# Fitting a minibinder to a NIPSNAP domain

Let's begin with the surface the binder covers. On our target, a NIPSNAP domain-containing protein from Nocardia nova, it spans a set of strands and the helices beside them, mixing exposed backbone, aromatic rings and charged side chains. The binder, 76 residues long, meets it with its second and third helices and the loop between them.

Here is the target: MTNPIRGPGLRRLHANPHAATSVRRPAPYPAVAAIDRDRTMSDRRQYEIRRYRATPGQMGALLQRFRTHTAAILDRHMIRSVGYWVEHDDPDVLVYLVVHDGDPATNWSGFYADRDWIRAKEESEKAAGCALTTEVRTTMLSPVTGLPPFDSV

And here is the starting binder: QNRRAVLTARERREIAQFIRRVRRDARRGQVSAADRRRLKELAQYAENLLEQSNSETVAKYFRALMQLQDEIQAQQ

The predicted pose of the binder on its target:
């Protein structure tokens, strides 16, 4: 199994890095009932944008913790990575999008209690001499219908 | 550990009282927009504390706040 793409360097480009192989590309004009049924099934997933402000000087360590620990731990708690970016105008701000399989409260409770996460956080902070982030902000998102879905384009 | 990585006893009491009141209002379909905003603010605050420490107490309150958000959303 190859590592997932960890590229905040992907911008507006329509890269096809195996991000989506499913029926994420609906027909340009909707078929009557079949498309509505498929969209209704997918409308139950909740997406979440997470915006992390890295401690100055620590974005490299933060990204490395994601690459080596955090992304995999998120995934096993049903918090699946969609993409990672650094803000153009603020190199201390990491933005990433996830999708929840199941209940976000349950998923986050499991993640924050995960011993591998607790250890990874403690070890990285000891090595850096500080917390790697100073702020996290999140926004829960529901999909909308009738607009192109986020998938590899 | 940073000096602000925990919830004070006052904060815990206030959060617990807030959760209890808002959950009661949610069962009646009567959660105000102001309370929804405050709920989101409290969940963000708790999560920021979790990013600064591994406090089980903070994790407990964060979970309760997130669950309440999910309950309210499910009623919409």
């Amino acid at each position: 199994m190859t590592n997932p793409i960890r590229g905040p360097g992907l911008r507006r480009l329509h890269a096809n890095p195996h991000a989506a192989t499913s029926v994420r590309r609906p027909a340009p004009y909707p078929a009557v009932a079949a498309i509505d049924r498929d969209r209704t099934m997918s409308d139950r997933r909740q997406y979440e944008i997470r915006r992390y402000r890295a401690t100055p000087g620590q974005m490299g360590a933060l990204l490395q913790r994601f690459r080596t620990h955090t992304a995999a731990i998120l995934d096993r708690h049903m918090i699946r990575s969609v993409g990672y970016w650094v803000e153009h105008d603020d190199p201390d701000v990491l933005v990433y999008l996830v999708v929840h399989d199941g209940d976000p409260a349950t998923n986050w409770s499991g993640f924050y209690a995960d011993r591998d996460w607790i250890r990874a956080k403690e070890e990285s902070e000891k090595a850096a001499g500080c917390a790697l982030t100073t702020e996290v902000r999140t926004t829960m998102l529901s999909p909308v219908t009738g607009l192109p879905p986020f998938d590899s384009v | 550990q940073n000096r602000r990585a925990v919830l004070t006893a006052r904060e815990r009491r206030e959060i617990a009282q807030f959760i209890r009141r808002v959950r009661r209002d949610a069962r009646r379909g009567q959660v105000s927009a102001a309370d929804r905003r405050r709920l989101k603010e409290l969940a963000q605050y708790a999560e920021n504390l979790l990013e600064q420490s591994n406090s089980e107490t903070v994790a407990k309150y964060f979970r309760a706040l997130m669950q309440l958000q999910d309950e309210i959303q499910a009623q919409q």

Every structure and outcome comes from comparing computed models, and none is measured. Each trial makes replacements in the best binder so far, which we'll call the baseline.

## Helix 2 and the target's tyrosines

We open with L50H/Q52L. According to the prediction, this variant binds far worse than the baseline. The binder's Leu50 normally rests against the target's Tyr112, while its Gln52 only grazes the surface. The variant cannot be placed reliably, so we have no new contacts to read. Polar histidine may be a poor substitute for leucine beside that ring.

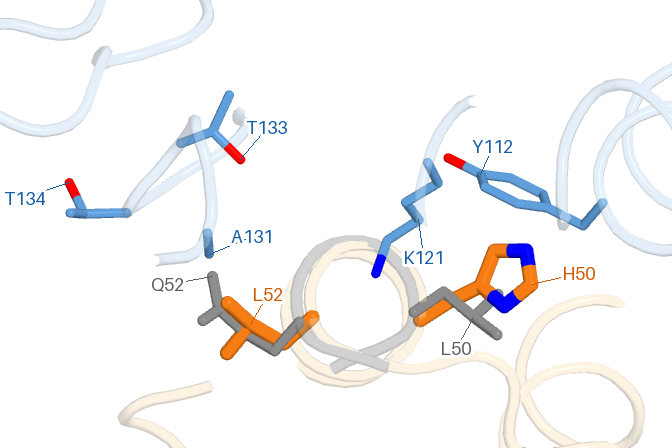
L50H/Q52L on the earlier pose, with old side chains gray, new ones orange, and target residues, including Tyr112 and Lys121, blue. In every panel, a dashed line is a polar contact in that particular model; the text counts only contacts that most of the models share.

Next, K40E/E47Q is predicted to be harmful to binding. The binder's Glu47 forms a salt bridge with the target's Arg50. Glutamine keeps the hydrogen bond to target Tyr112 but loses the bridge and the contact with target Val136, and the binder shifts. The missing charge is a plausible cause, though position 40 reverses its charge too.

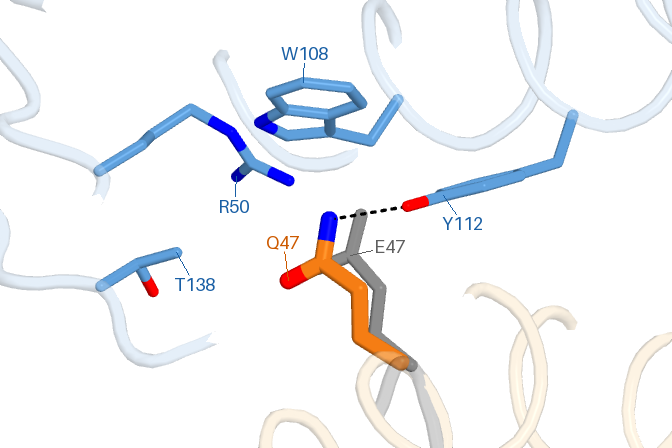
E47Q near target Arg50 and Tyr112, with the old binder laid onto the new pose.

For E47L/N54D/Q67R, the computed affinity shows a steep decline from the baseline. No dependable pose emerges, so we reason from the old one. Leucine cannot pair with the target's Arg50, and aspartate at binder position 54 would face the target's Glu122, risking repulsion where asparagine makes a hydrogen bond.

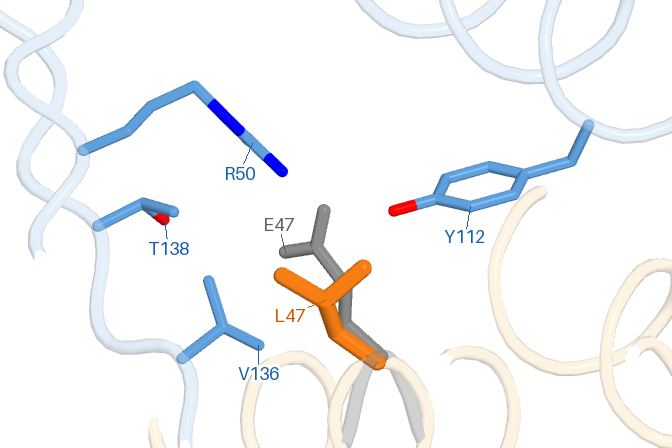
E47L on the earlier pose, beside target Arg50, Tyr112 and Val136.

## The target's strands and the binder's third helix

With Q44E/D70Y, predicted binding is essentially unaffected, and we keep the baseline. The binder's Glu44 still bonds to the backbone of target Thr138, though no longer to its side chain. Tyrosine at 70 removes a negative charge beside the target's Asp103 and lies against that residue and Pro104, but gives up a backbone hydrogen bond to target Ala105. Gains and losses may cancel.

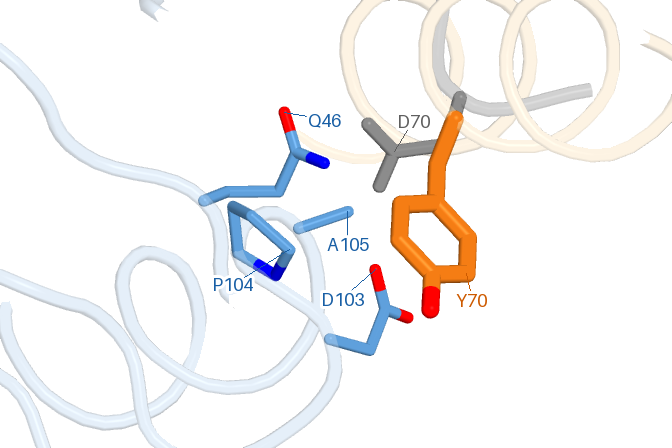
D70Y with target Asp103, Pro104 and Ala105.

The Q44N/E51G/M66W variant's modelled affinity decreases. Glycine strips away the binder's Glu51 side chain and its hydrogen bonds to target Tyr52 and Tyr112, and the shorter Asn44 loses touch with target Arg137. The binder's Trp66 reaches more surface than methionine, including target Trp108 and Met140, but the pose moves. Extra contact in one place evidently guarantees no overall gain.

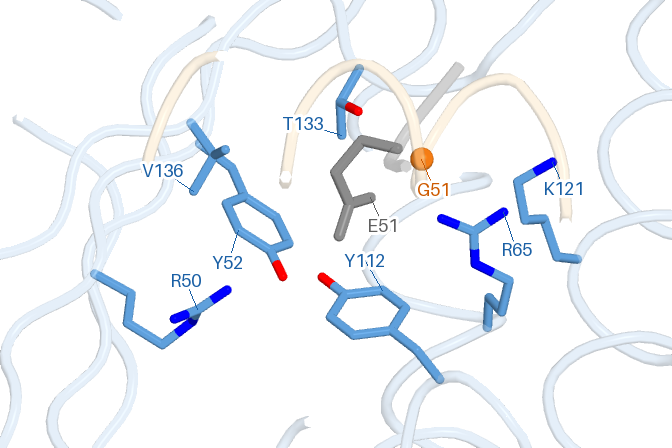
E51G among target Tyr52, Tyr112 and Lys121.

Now take Q44V/L50E/D70I, which is predicted to bind far worse than the baseline. Its position on the target is uncertain. Valine cannot make glutamine's hydrogen bonds to target Thr138, and glutamate would put a charge where the binder's Leu50 covers target Tyr112. Either could hurt, so we learn little about isoleucine at 70.

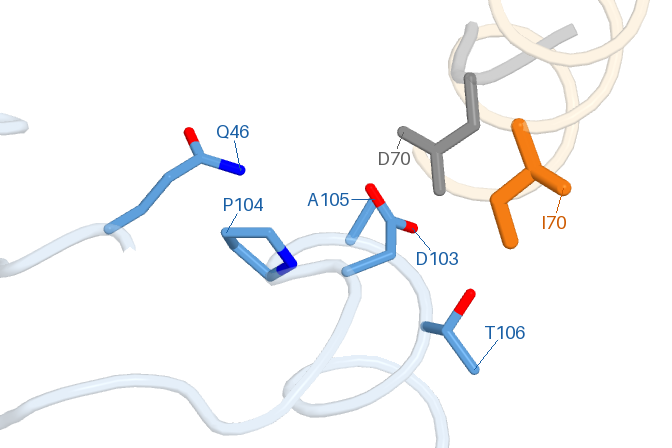
D70I near target Asp103, Pro104 and Ala105.

Q44R/R63K is harmful to modelled binding. The binder's Lys63 leans on target Ser109 just as arginine does. Its Arg44, however, loses the hydrogen bonds to target Thr138 and brings a positive charge close to target Arg137, which makes that replacement the likelier culprit.

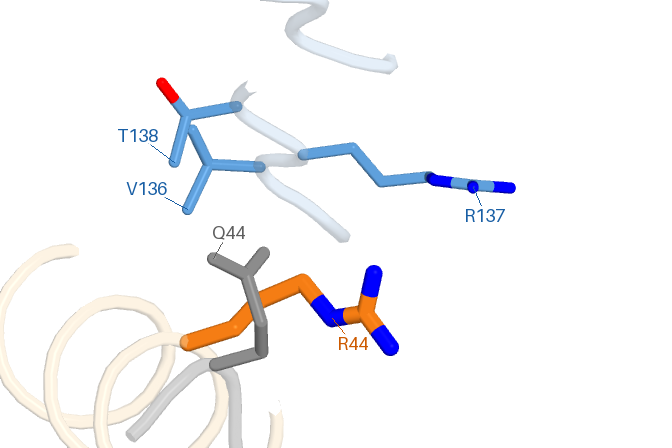
Q44R beside target Val136, Arg137 and Thr138.

For D70M/Q73I, the predicted affinity shows a large improvement over the baseline. The binder's Asp70 bonds to the backbone of target Ala105, but sits near the equally negative Asp103. Methionine trades that arrangement for packing against the target's Pro104 and Met140, while the binder's Ile73 just brushes target Gln46. Relieving repulsion and covering a nonpolar patch probably both help, although the replacements aren't tested separately. We carry both forward.

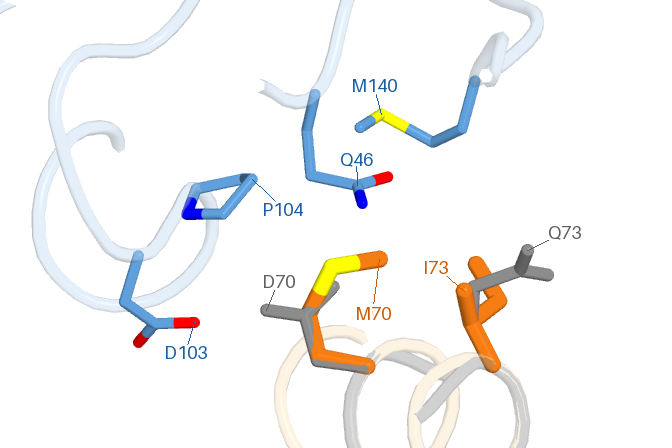
D70M/Q73I near target Gln46, Asp103, Pro104 and Met140, with the old binder laid onto the new pose.

## The middle of the interface and its margins

With R36K/E47D, predicted binding suffers badly. Binder position 36 makes no lasting contact either way. The binder's Asp47 keeps the salt bridge to target Arg50 and the hydrogen bond to Tyr112, but stops packing against the target's Tyr112 and Val136. Aspartate is one methylene shorter than glutamate, which suggests that reach matters here as well as charge.

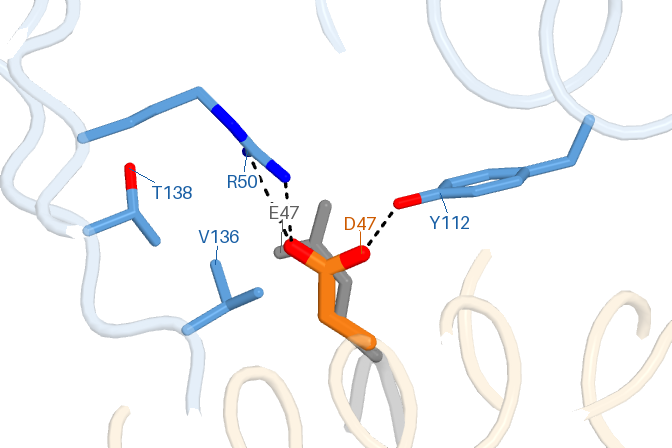
E47D with target Arg50, Tyr112 and Val136.

The Q44W/N54V/M70W variant's expected affinity decreases sharply. The model finds no convincing placement. Tryptophan may be too bulky where the binder's Gln44 meets the strand, or where its Met70 fits against target Pro104 and Met140, but we can't separate those possibilities from the loop replacement.

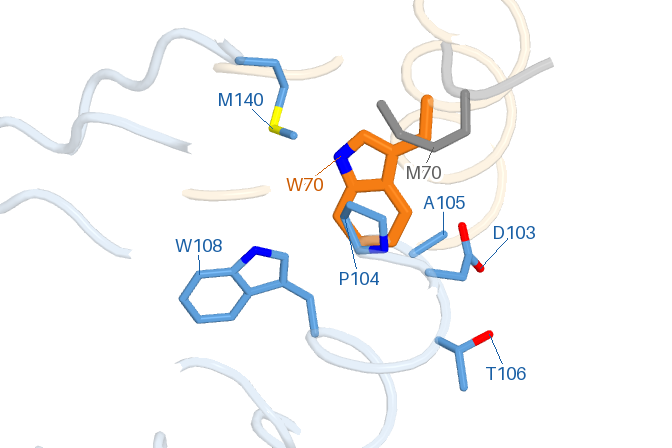
M70W on the earlier pose, near target Pro104, Trp108 and Met140.

According to the prediction, A33P/R37G binds about as well as the baseline, which therefore stays. Proline and glycine can both unsettle a helix, but neither binder position holds a steady contact with the target before or after, which may explain the tolerance.

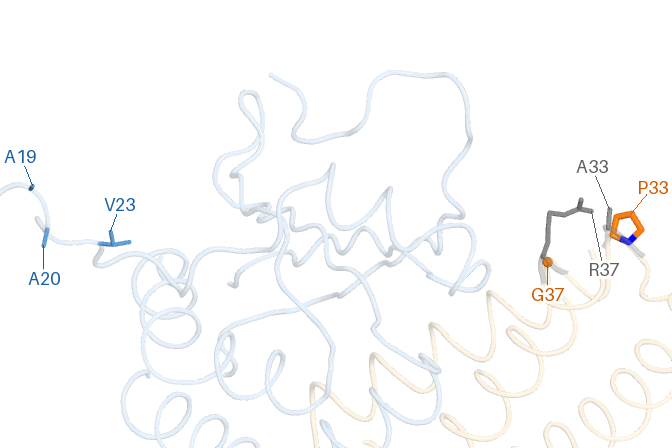
A33P/R37G with target Ala19, Ala20 and Val23.

## Along the target's helices

R37L/F62W/R63F is very harmful to computed binding. The binder's Trp62 keeps phenylalanine's partners, target Trp108 and Tyr112, and position 37 stays out of contact. Its Phe63 touches target Ala105 and Ser109 but cannot hydrogen bond to the serine as arginine does. Binder Glu47 and Gln67 also lose packing, so the new rings may disturb the neighbouring fit.

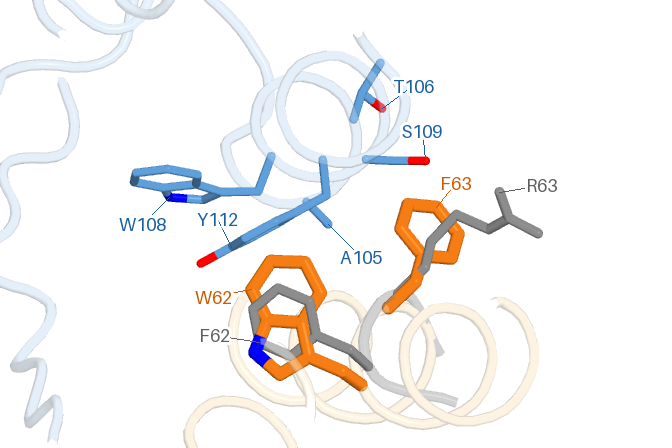
F62W/R63F beside target Trp108, Ser109 and Tyr112.

For R37Y/N54L/F62V, the predicted affinity shows a large decline from the baseline. The binder's Leu54 lies against target Ile118 and Lys121, and its Tyr37 finds no partner. The small Val62 no longer reaches the target's Trp108 and Tyr112, and binder Glu47 loses its packing too. Losing the aromatic ring at 62 seems the likeliest explanation.

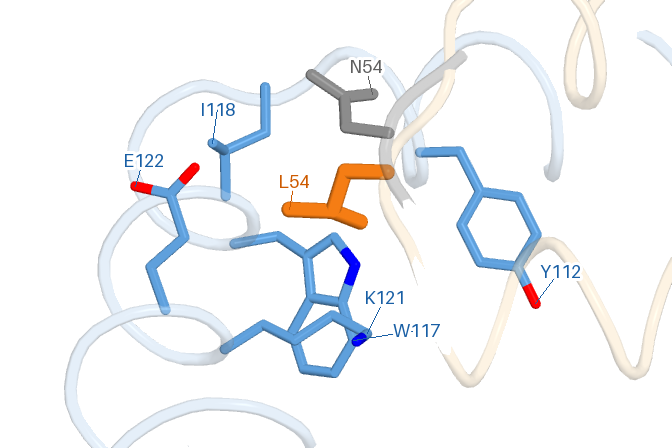
N54L among target Ile118, Lys121 and Glu122.

## From helix 2 through the loop to helix 3

With Q1M/R37P/E51L, modelled binding is about the same, so the baseline stands. The binder's Leu51 gives up glutamate's hydrogen bonds to target Tyr52 and Tyr112, but nestles against Tyr52 and Val136. The other replacements make little or no contact, while binder Lys40 and Gln52 gain bonds to the target's backbone. Apparently position 51 can do without a charge.

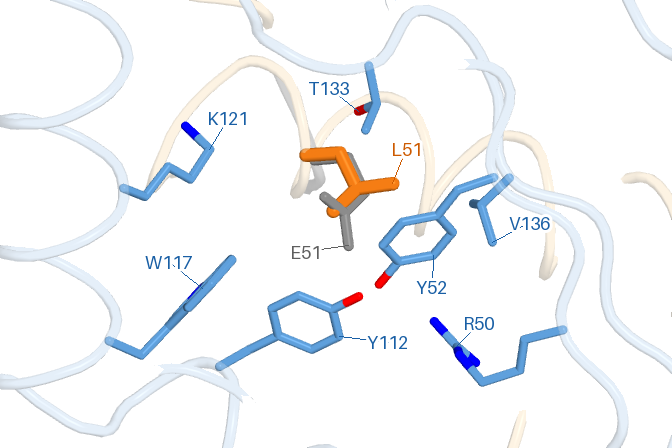
E51L with target Tyr52, Tyr112 and Val136.

The A33P/N48S/E51Q variant's predicted affinity increases. The binder's Pro33 stays clear of the target, and its Ser48 preserves asparagine's contacts with target Glu135 and the Val136 backbone. Its Gln51 keeps the hydrogen bond to target Tyr112, loses the one to Tyr52, and packs against Tyr52, Thr133 and Val136. Binder Lys40, Leu50 and Gln52 gain contacts as well. A neutral amide may suit this aromatic site, though no replacement is isolated. All three enter the baseline.

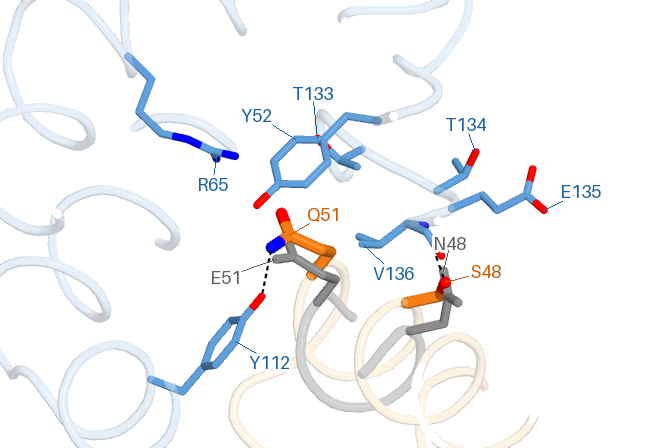
N48S/E51Q near target Tyr52, Tyr112, Glu135 and Val136.

E47D/N54H, according to the prediction, binds far worse than this baseline. The binder's Asp47 keeps glutamate's contacts this time, but sits near the target's negative Glu48. Its His54 still touches target Ile118, yet loses asparagine's hydrogen bonds to Lys121 and Glu122, and nearby binder backbone lets go of that lysine. A loosened loop and the shorter acid may both contribute.

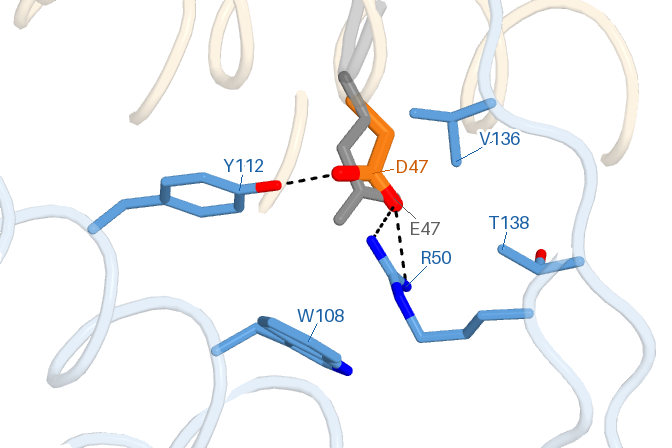
E47D beside target Arg50, Trp108 and Tyr112.

S48A/Q51R/I73L is expected to be harmful to binding. Alanine lacks serine's hydroxyl, and the bond to the backbone of target Val136 disappears. The binder's Arg51 bonds to target Tyr52 and Thr133 but approaches the positive Arg65, and its Leu73 slips off target Met140. Any of these could account for the drop.

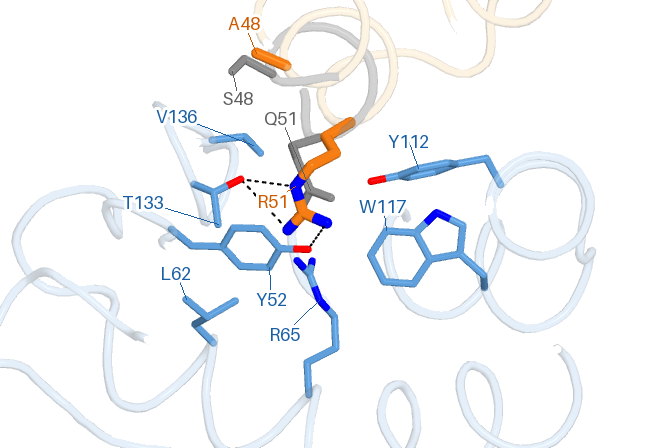
S48A/Q51R among target Tyr52, Arg65, Thr133 and Val136.

With Q44L/M70F, predicted binding suffers greatly. The binder's Leu44 lies along the strand but cannot reproduce glutamine's hydrogen bond to the backbone of target Thr138, and binder Lys40, Ser48 and Leu50 lose contacts. Its Phe70 keeps methionine's partners and adds target Ala105. The lost polar contacts look responsible, though a rigid ring at 70 could also strain the fit.

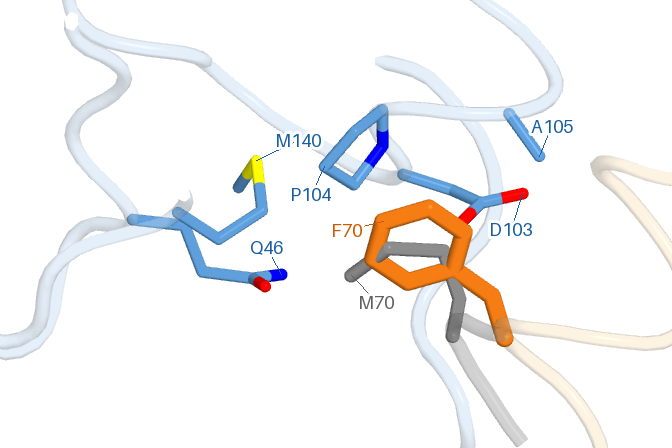
M70F with target Pro104, Ala105 and Met140.

## The whole interface

The best design overall carries A33P/N48S/E51Q/D70M/Q73I. It is predicted to bind far better than the starting binder, and its interface is modelled with confidence.

Here is its sequence: QNRRAVLTARERREIAQFIRRVRRDARRGQVSPADRRRLKELAQYAESLLQQSNSETVAKYFRALMQLQMEIIAQQ

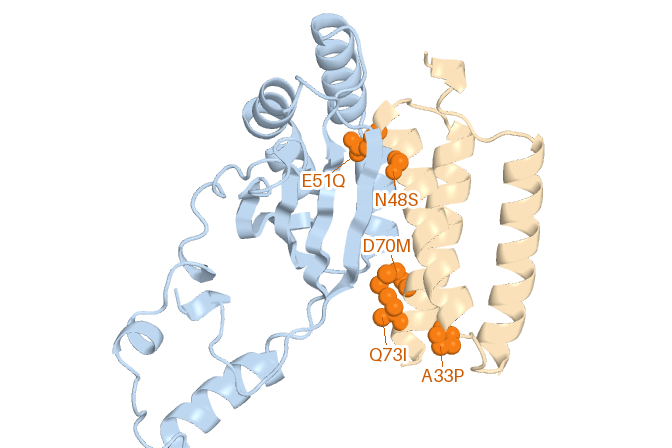
The final complex, with the target pale blue, the binder pale orange, and side chains that differ from the start as orange spheres.

So what does this target want? Since the replacements always come in groups, each preference is an inference. On the binder's second helix, the predictions favor Gln44 and Ser48, polar side chains that can bond to the target's strand backbone. They favor glutamate at 47, with the charge and length to engage target Arg50 and Tyr112, leucine at 50, and a neutral glutamine at 51 beside the target's tyrosines.

In the binder's loop, they favor Asn54, bonding to target Lys121 and Glu122. On its third helix, they favor Phe62 against target Trp108 and Tyr112, Arg63 at target Ser109, and the nonpolar Met70 and Ile73 over the patch formed by target Pro104 and Met140.

The predictions argue against shortening or neutralizing the binder's Glu47, making position 50 polar, shrinking 62, or swapping Met70 for a bulky ring. They also disfavor placing like charges beside the target's Arg65, Asp103 or Arg137.